Researcher: The target is the tail assembly chaperone from Oscillospiraceae: MEKLIFDSGIREFQINDNGVLRFNPGDPNVYARLMESGEKIQKVESELLAKAETAISADQEENNGAAMLQLMAEADRKVKEILAWIFGADNDFDKIFAGVNLMAVGANGERVLTNFLSALLPIVQEGAEKCARQQISAATTQAKGNRAQRRAAAKK

The starting nanobody, numbered sequentially along its chain, is: EVQLVESGGGLVQAGDSLRLSCTASGRLSSLNVVAWFRQAPGKEREFVSVISASGGRTDYADSVRGRFSISADSAKNTVYLQMNSLKPEDTAVYYCAVGWWAQFLFPGRAENYDHWGQGTQVTVSS

Computed backbone of the complex, before any changes:
């Protein structure tokens, strides 16, 4: 099978000392899916809280820890699927995070998921801003009737 | 459903300070953001500041950077806007709004925020 090789703008990011995340930070589709992801992730959090309310009781306090951990493991799987949808299905987020639960809380008191997204924010912001500037600039240049680009395509 | 109530507005002199509060009646996700916008008479709603509901990340409009400070108290489900060195051009109705974390990419797009408060008036006299 032959490979078709071209620059897709995909970059690679080492995630802590674990796996590698591959995506194009300037891809408008990544931006769109990030904006759409809020409802999906909020639903996972709402479901976690709702299940915790029914599974956690004063009557069975000795079982509450195990029940909560199981619910967090389920929520983690769902969030990792959402991340794969955002950044591309070729990214295995369980492997990328070496099995770390993204709903768990890190040393700074924030969810691991929140810490991850916050670390990505400047990279995605720069990519999205650059892409938007380049497309606006290209549209402005084309509107001025730059025939050199058309003539290069028409030669021979 | 989240309901937002702003408070702390009033009439002050130029150079004074004022602290606004935005209290949410419902539970906020750690991945929500709370933003402040303002609207002067006859003008469009303008972005002022945004904070993650966890309090860990903030951003400001250039017109207020260095003078305004946004903070969160998760225990009280409240976000604060400390406004220092107030100018007459800061006169506006101030609104808080709740959005999704990704709003930090383009925080000034008011149409992307889901829930809005009713607003509190800030008037700065010269």
């Amino acid at each position: 099978m032959e490979k078709l090789i071209f620059d897709s703008g995909i970059r690679e990011f080492q995630i802590n000392d674990n796996g590698v995340l591959r995506f194009n930070p300037g891809d408008p589709n990544v931006y769109a899916r990030l904006m759409e992801s809020g409802e999906k992730i909020q639903k996972v959090e709402s479901e976690l809280l709702a299940k915790a309310e029914t599974a956690i009781s004063a009557d069975q306090e000795e079982n509450n820890g195990a029940a909560m951990l199981q619910l967090m493991a389920e929520a983690d799987r769902k969030v990792k699927e959402i991340l794969a949808w955002i950044f591309g299905a070729d990214n295995d987020f369980d492997k990328i995070f070496a099995g770390v639960n993204l709903m768990a809380v890190g040393a700074n008191g924030e969810r691991v998921l929140t810490n991850f997204l916050s670390a990505l924010l400047p990279i995605v912001q720069e990519g999205a801003e650059k892409c938007a500037r380049q497309q606006i600039s290209a549209a402005t240049t084309q509107a001025k009737g730059n025939r050199a680009q058309r003539r290069a395509a028409a030669k021979k | 459903e989240v309901q937002l109530v702003e408070s702390g507005g009033g009439l002050v002199q130029a150079g004074d300070s004022l602290r606004l509060s935005c209290t949410a009646s419902g539970r906020l996700s750690s991945l929500n953001v709370v933003a402040w916008f303002r609207q002067a008479p006859g003008k469009e709603r303008e972005f002022v500041s945004v904070i993650s509901a966890s309090g860990g990340r903030t951003d400001y409009a250039d017109s207020v950077r260095g003078r305004f400070s946004i903070s969160a108290d998760s225990a009280k489900n409240t976000v604060y806007l400390q406004m220092n060195s107030l100018k007459p051009e800061d006169t506006a109705v101030y609104y808080c709004a709740v959005g999704w974390w990704a709003q930090f990419l383009f925080p000034g797009r008011a149409e992307n925020y889901d829930h809005w408060g009713q607003g509190t008036q800030v008037t700065v006299s010269s």

Modeller: All structures and outcomes here are computed, not measured.

Researcher: What does p.Ala102Tyr do in the binder's CDR3?

Modeller: Predicted affinity decreases. Tyrosine keeps alanine's contacts with target Leu34 and Met35 and hydrogen-bonds to the Met35 backbone. However, binder Trp100 loses its hydrogen bond and packing with target Ser37, so fitting the phenol may disturb its neighbours.

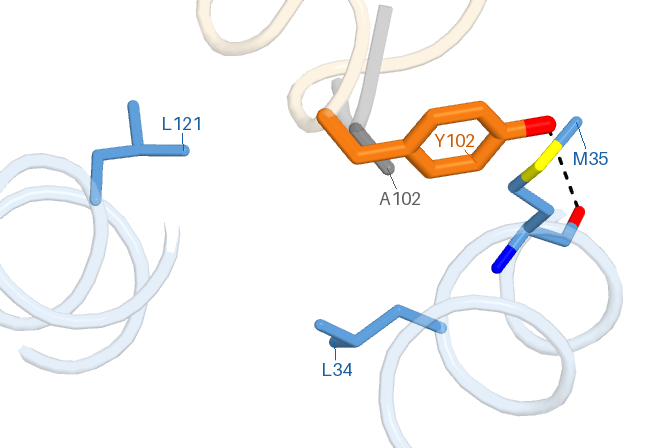
The p.Ala102Tyr site, with the old side chain gray, the new one orange, and target Leu34, Met35 and Leu121 blue. Dashes in these pictures mark polar contacts in a single prediction; a bond that most other predictions lack is treated as absent in the text.

Researcher: And p.Gly56Tyr, in CDR2?

Modeller: Predicted affinity is essentially unchanged. Glycine has no lasting target contact, while tyrosine reaches target Asn108 and Glu110. A ring against these polar residues apparently adds little.

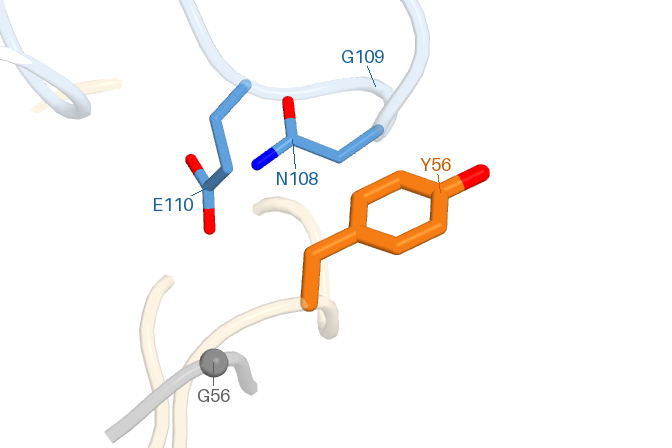
Substitution p.Gly56Tyr beside target Asn108, Gly109 and Glu110.

Researcher: How does p.Leu105Tyr fare in CDR3?

Modeller: It is predicted to destabilize the complex severely. Leucine nestles among target Tyr31, Leu121, Val124 and Gln125, whereas this candidate cannot be placed reliably. The largely hydrophobic site may be too tight for a ring.

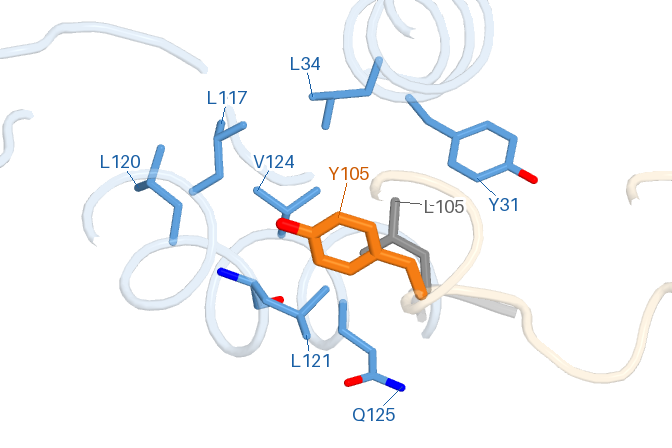
Substitution p.Leu105Tyr overlaid on the parent's pose, with target Tyr31, Leu121, Val124 and Gln125.

Researcher: What about p.Gly56Arg, in CDR2?

Modeller: Predicted affinity stays level. Arginine adds a hydrogen bond to target Asn115 that glycine cannot make, but it may merely replace a bond to water.

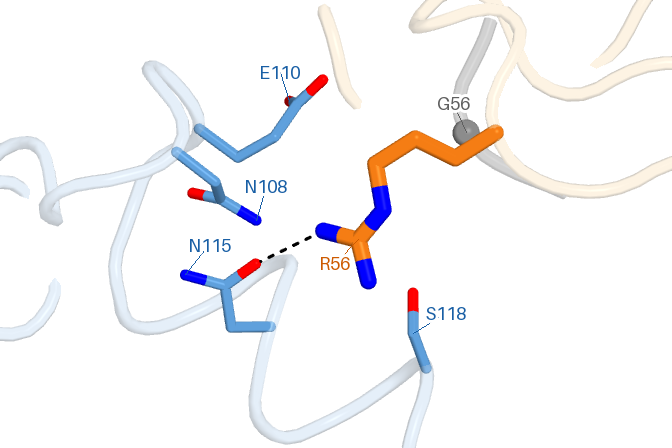
Substitution p.Gly56Arg near target Glu110, Asn115 and Ser118.

Researcher: And p.Ser30Thr, in CDR1?

Modeller: There is no appreciable change in predicted affinity. Serine only grazes target Glu45, Arg111 and Thr114. Threonine hydrogen-bonds to Thr114 without evident benefit, and the starting design remains the parent.

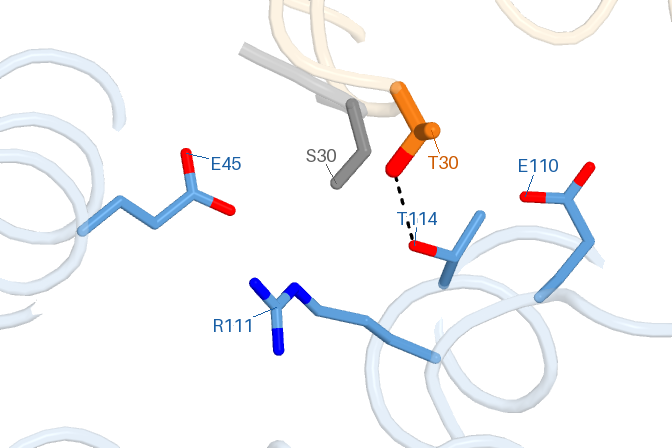
Substitution p.Ser30Thr with target Glu45, Arg111 and Thr114.

Researcher: What happens with p.Trp101Leu, in CDR3?

Modeller: Predicted affinity increases, and this candidate becomes the parent. Tryptophan touches target Leu34, Leu117 and Leu121, while leucine keeps only Leu121, and binder Arg57 shifts from target Leu121 to Pro122. The contacts alone don't explain the gain, though a smaller hydrophobic residue may fit the helix more easily.

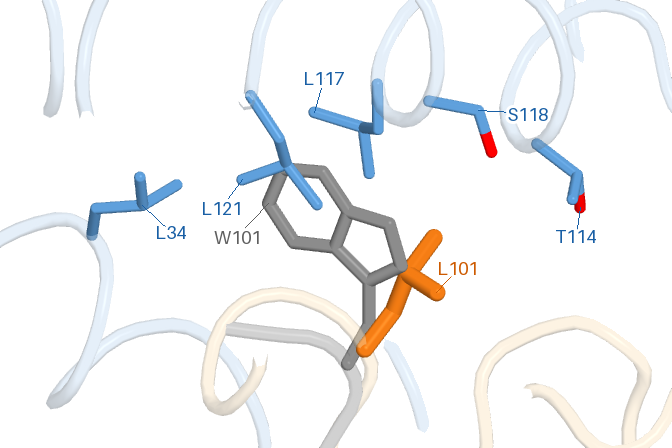
Substitution p.Trp101Leu with target Leu34, Leu117 and Leu121.

Researcher: And p.Asn112Ile, further along CDR3?

Modeller: The substitution is predicted to destabilize the complex. Both residues lie against target Met35. Binder Arg109 gains a hydrogen bond to target Tyr31, but binder Phe106 loses contact with target Glu129, suggesting an unhelpful loop shift.

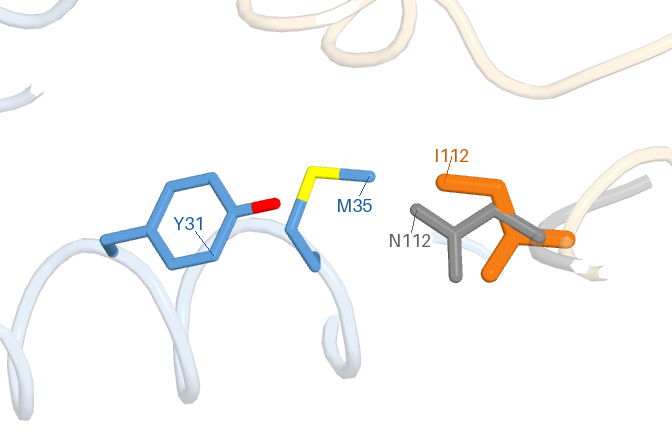
Substitution p.Asn112Ile beside target Tyr31 and Met35.

Researcher: What does p.Ser30Ile do in CDR1?

Modeller: Predicted affinity decreases sharply. In this parent, serine rests against target Thr114 and hydrogen-bonds to it. Isoleucine has no polar group to offer, which may be the problem, though the candidate's binding geometry is too uncertain to tell.

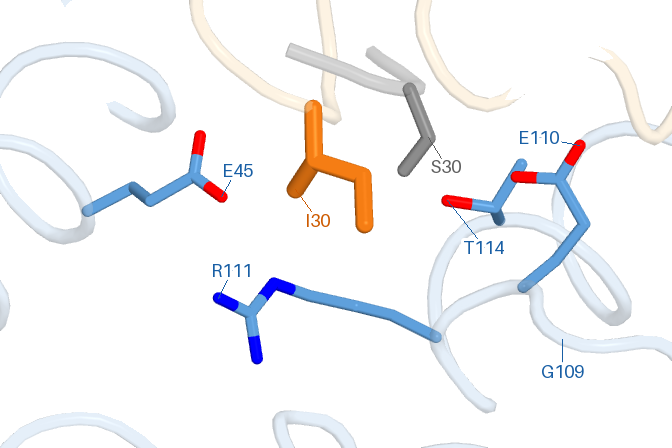
Substitution p.Ser30Ile near target Glu45, Glu110 and Thr114.

Researcher: How about p.Gly99Pro, early in CDR3?

Modeller: It is predicted to destabilize the complex greatly. Glycine makes no persistent target contact, and the proline candidate has no dependable bound arrangement. Proline's constrained backbone may distort the loop that follows.

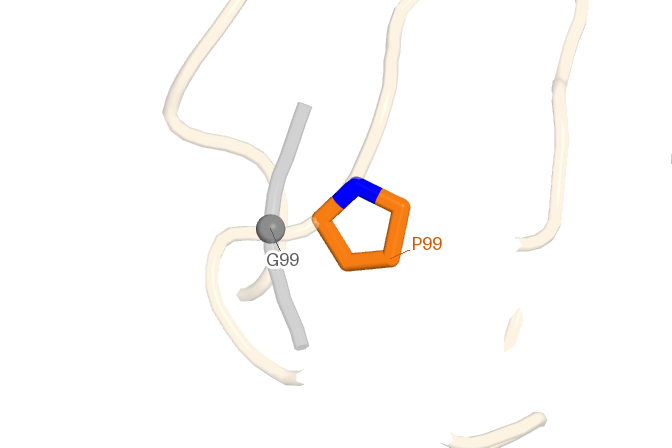
Substitution p.Gly99Pro, with no target residue close enough to draw.

Researcher: And p.Gly99Lys?

Modeller: Predicted affinity again decreases steeply. Lysine finds no steady partner either, and binder Asn112 loses contact with target Met35. Together with proline, this suggests that the loop needs glycine's small size or backbone freedom.

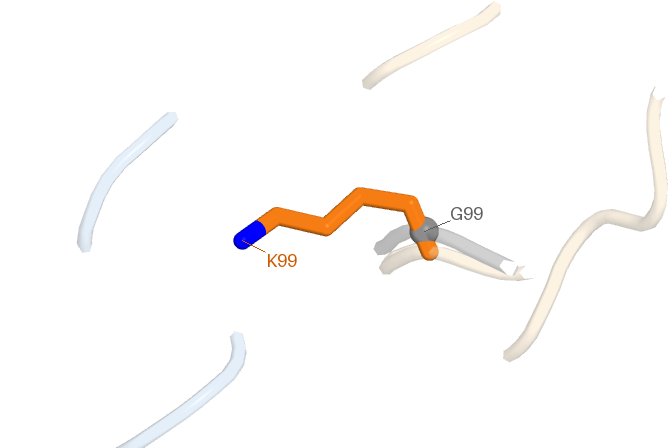
Substitution p.Gly99Lys, with no target residue within drawing range.

Researcher: What comes of p.Leu105Ile, in CDR3?

Modeller: It is predicted to stabilize the complex, and joins Leu101 in the parent. Isoleucine keeps the packing against target Tyr31, Leu121, Val124 and Gln125, although a backbone hydrogen bond to Gln125 disappears. Its branching may suit the site better, but the contacts don't show why.

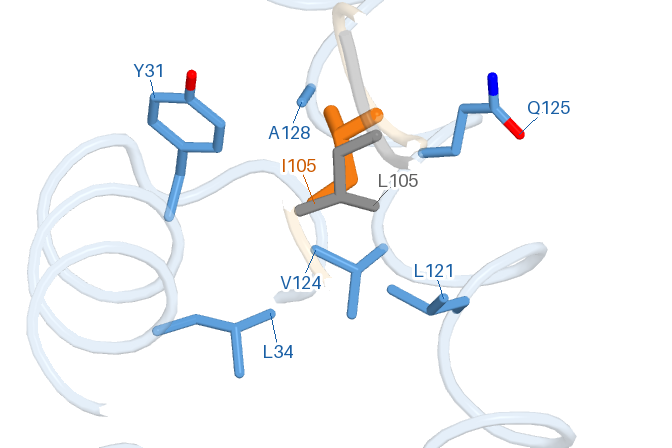
Substitution p.Leu105Ile among target Tyr31, Leu121, Val124 and Gln125.

Researcher: And p.Ile105Phe, at the same position?

Modeller: A large decrease in predicted affinity follows. The ring retains target Leu121 and Val124 but trades packing against Tyr31 and Gln125 for Leu34, even as the backbone bond to Gln125 returns. As with tyrosine, an aromatic shape seems to fit poorly.

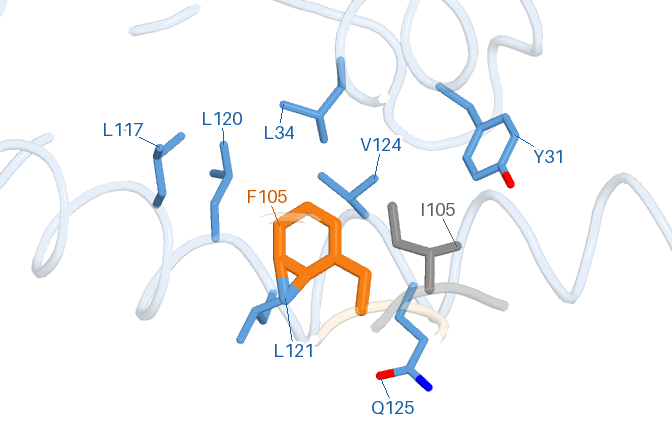
Substitution p.Ile105Phe among target Tyr31, Leu34, Leu121 and Gln125.

Researcher: What about p.Trp100Leu, in CDR3?

Modeller: This is predicted to destabilize the complex strongly. Tryptophan hydrogen-bonds to the backbone of target Leu34 and covers Met35, Ser37, Gly38, Ile41 and Leu117. Leucine touches only target Gly38 and Gln42. The space over that helical glycine probably suits a broad indole, whose hydrogen bond leucine cannot replace.

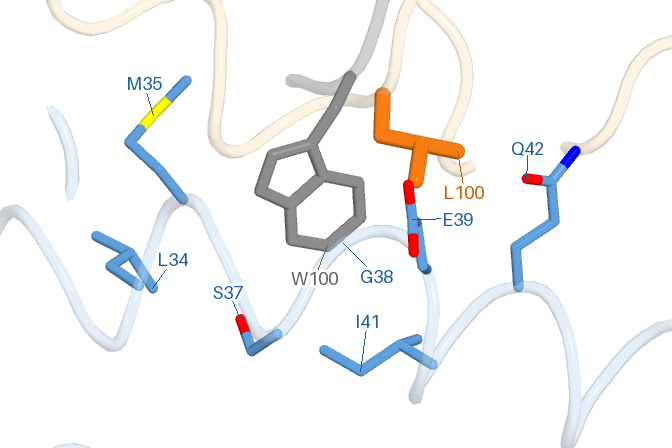
Substitution p.Trp100Leu with target Leu34, Gly38, Ile41 and Gln42.

Researcher: How does p.Asn32Thr fare in CDR1?

Modeller: Predicted affinity holds steady. Neither residue consistently touches the target, and binder Ser29 loses its hydrogen bond to target Glu45 at no apparent cost.

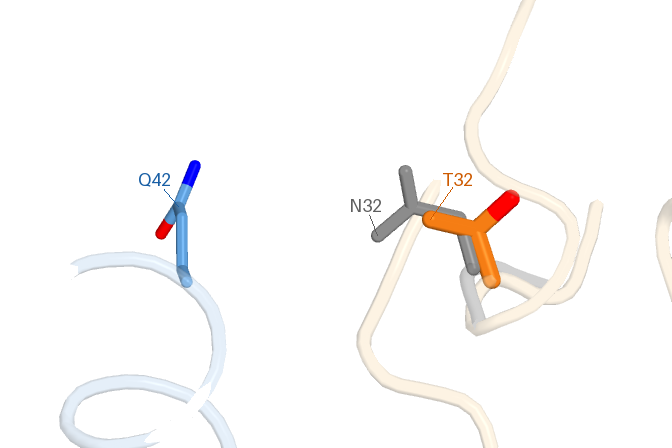
Substitution p.Asn32Thr near target Gln42.

Researcher: And p.Asn112Ser, in CDR3?

Modeller: Predicted affinity is about the same, so the parent stays. Asparagine leans on target Met35 while serine scarcely reaches it, suggesting that this contact contributes little.

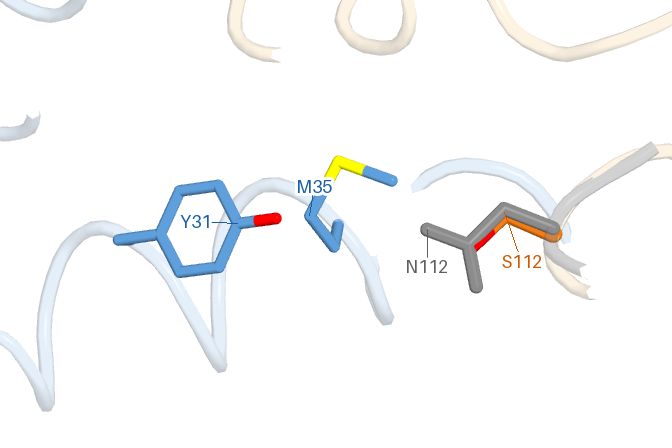
Substitution p.Asn112Ser beside target Tyr31 and Met35.

Researcher: What does p.Ala102Phe do in CDR3?

Modeller: Predicted affinity increases, and Phe102 is carried forward. Alanine touches only target Leu34 in this parent, whereas phenylalanine also reaches Leu117 and Leu121, plausibly burying more hydrophobic surface. Binder Ser30 switches its hydrogen bond from target Thr114 to Glu110. The earlier tyrosine has both a hydroxyl and the bulky binder Trp101 beside it, so either could explain the contrast.

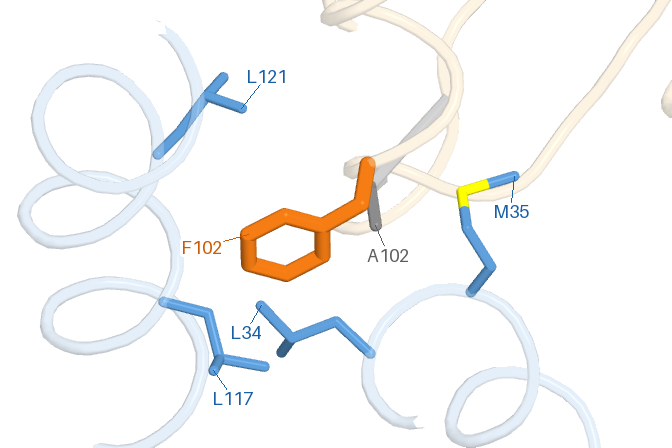
Substitution p.Ala102Phe with target Leu34, Leu117 and Leu121.

Researcher: And p.Phe102Leu?

Modeller: Predicted affinity decreases greatly. Leucine keeps target Leu34 and Leu121 and adds Met35, but misses Leu117, which binder Leu31 also stops touching. Hydrophobicity alone seems insufficient without the ring's reach.

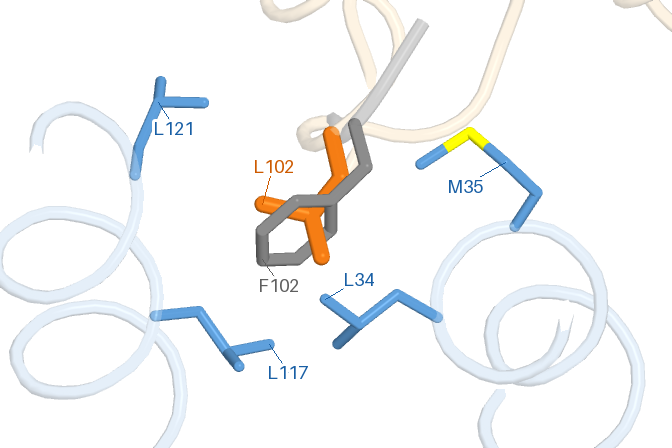
Substitution p.Phe102Leu with target Leu34, Met35, Leu117 and Leu121.

Researcher: What happens with p.Ser30Arg, in CDR1?

Modeller: Predicted affinity hardly moves, and serine stays. Arginine replaces serine's hydrogen bond to target Glu110 with packing and a salt bridge. The cost of desolvating and ordering a long charged side chain may cancel the gain.

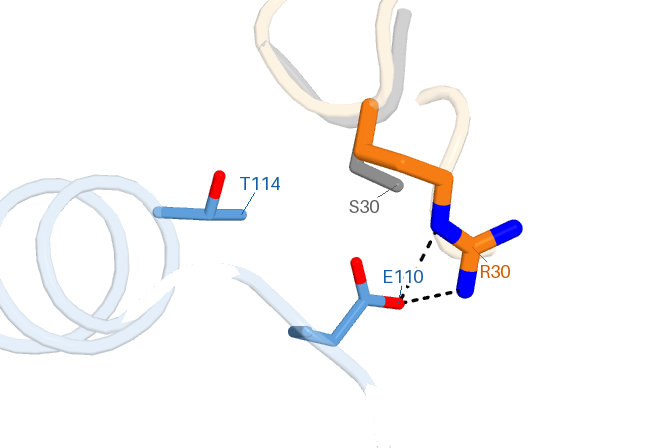
Substitution p.Ser30Arg beside target Glu110 and Thr114.

Researcher: Which candidate is best overall?

Modeller: The one combining p.Trp101Leu, p.Ala102Phe and p.Leu105Ile, with a confidently modelled interface and predicted affinity far above that of the starting design: EVQLVESGGGLVQAGDSLRLSCTASGRLSSLNVVAWFRQAPGKEREFVSVISASGGRTDYADSVRGRFSISADSAKNTVYLQMNSLKPEDTAVYYCAVGWLFQFIFPGRAENYDHWGQGTQVTVSS

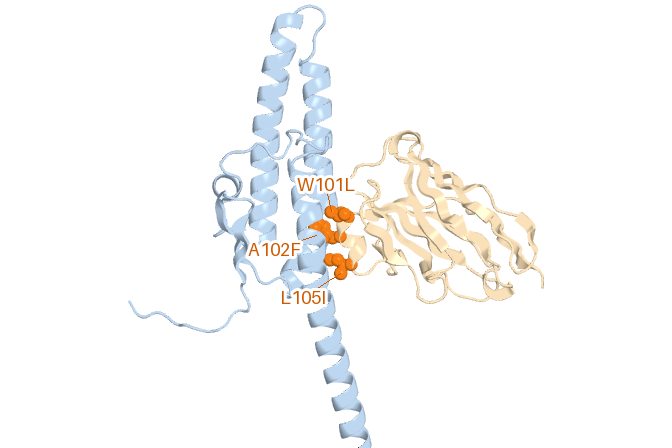
The whole final complex, with the target pale blue, the binder pale orange, and the substituted side chains Leu101, Phe102 and Ile105 as orange spheres.

Researcher: So what does this target want from a binder?

Modeller: The predictions favor a hydrophobic CDR3 closely shaped to the target's helices. At binder position 100 they favor tryptophan, covering target Gly38 and bonding to the Leu34 backbone. They prefer leucine to tryptophan at 101 and, beside that leucine, phenylalanine at 102 to span target Leu34, Leu117 and Leu121. Position 105 does best with isoleucine, against target Tyr31, Leu121 and Val124. Binder Leu31, Arg57, Phe104 and Phe106 complete the modelled packing, though no substitution tests them.

The predictions also favor keeping glycine at binder position 99 and a side chain capable of hydrogen bonding at 30. They argue against aromatic rings at 105, leucine at 100 or 102, tyrosine at 102 alongside Trp101, and isoleucine at 30 or 112. Extra contacts with the target's polar edge, from binder positions 30 and 56, leave predicted affinity about where it is.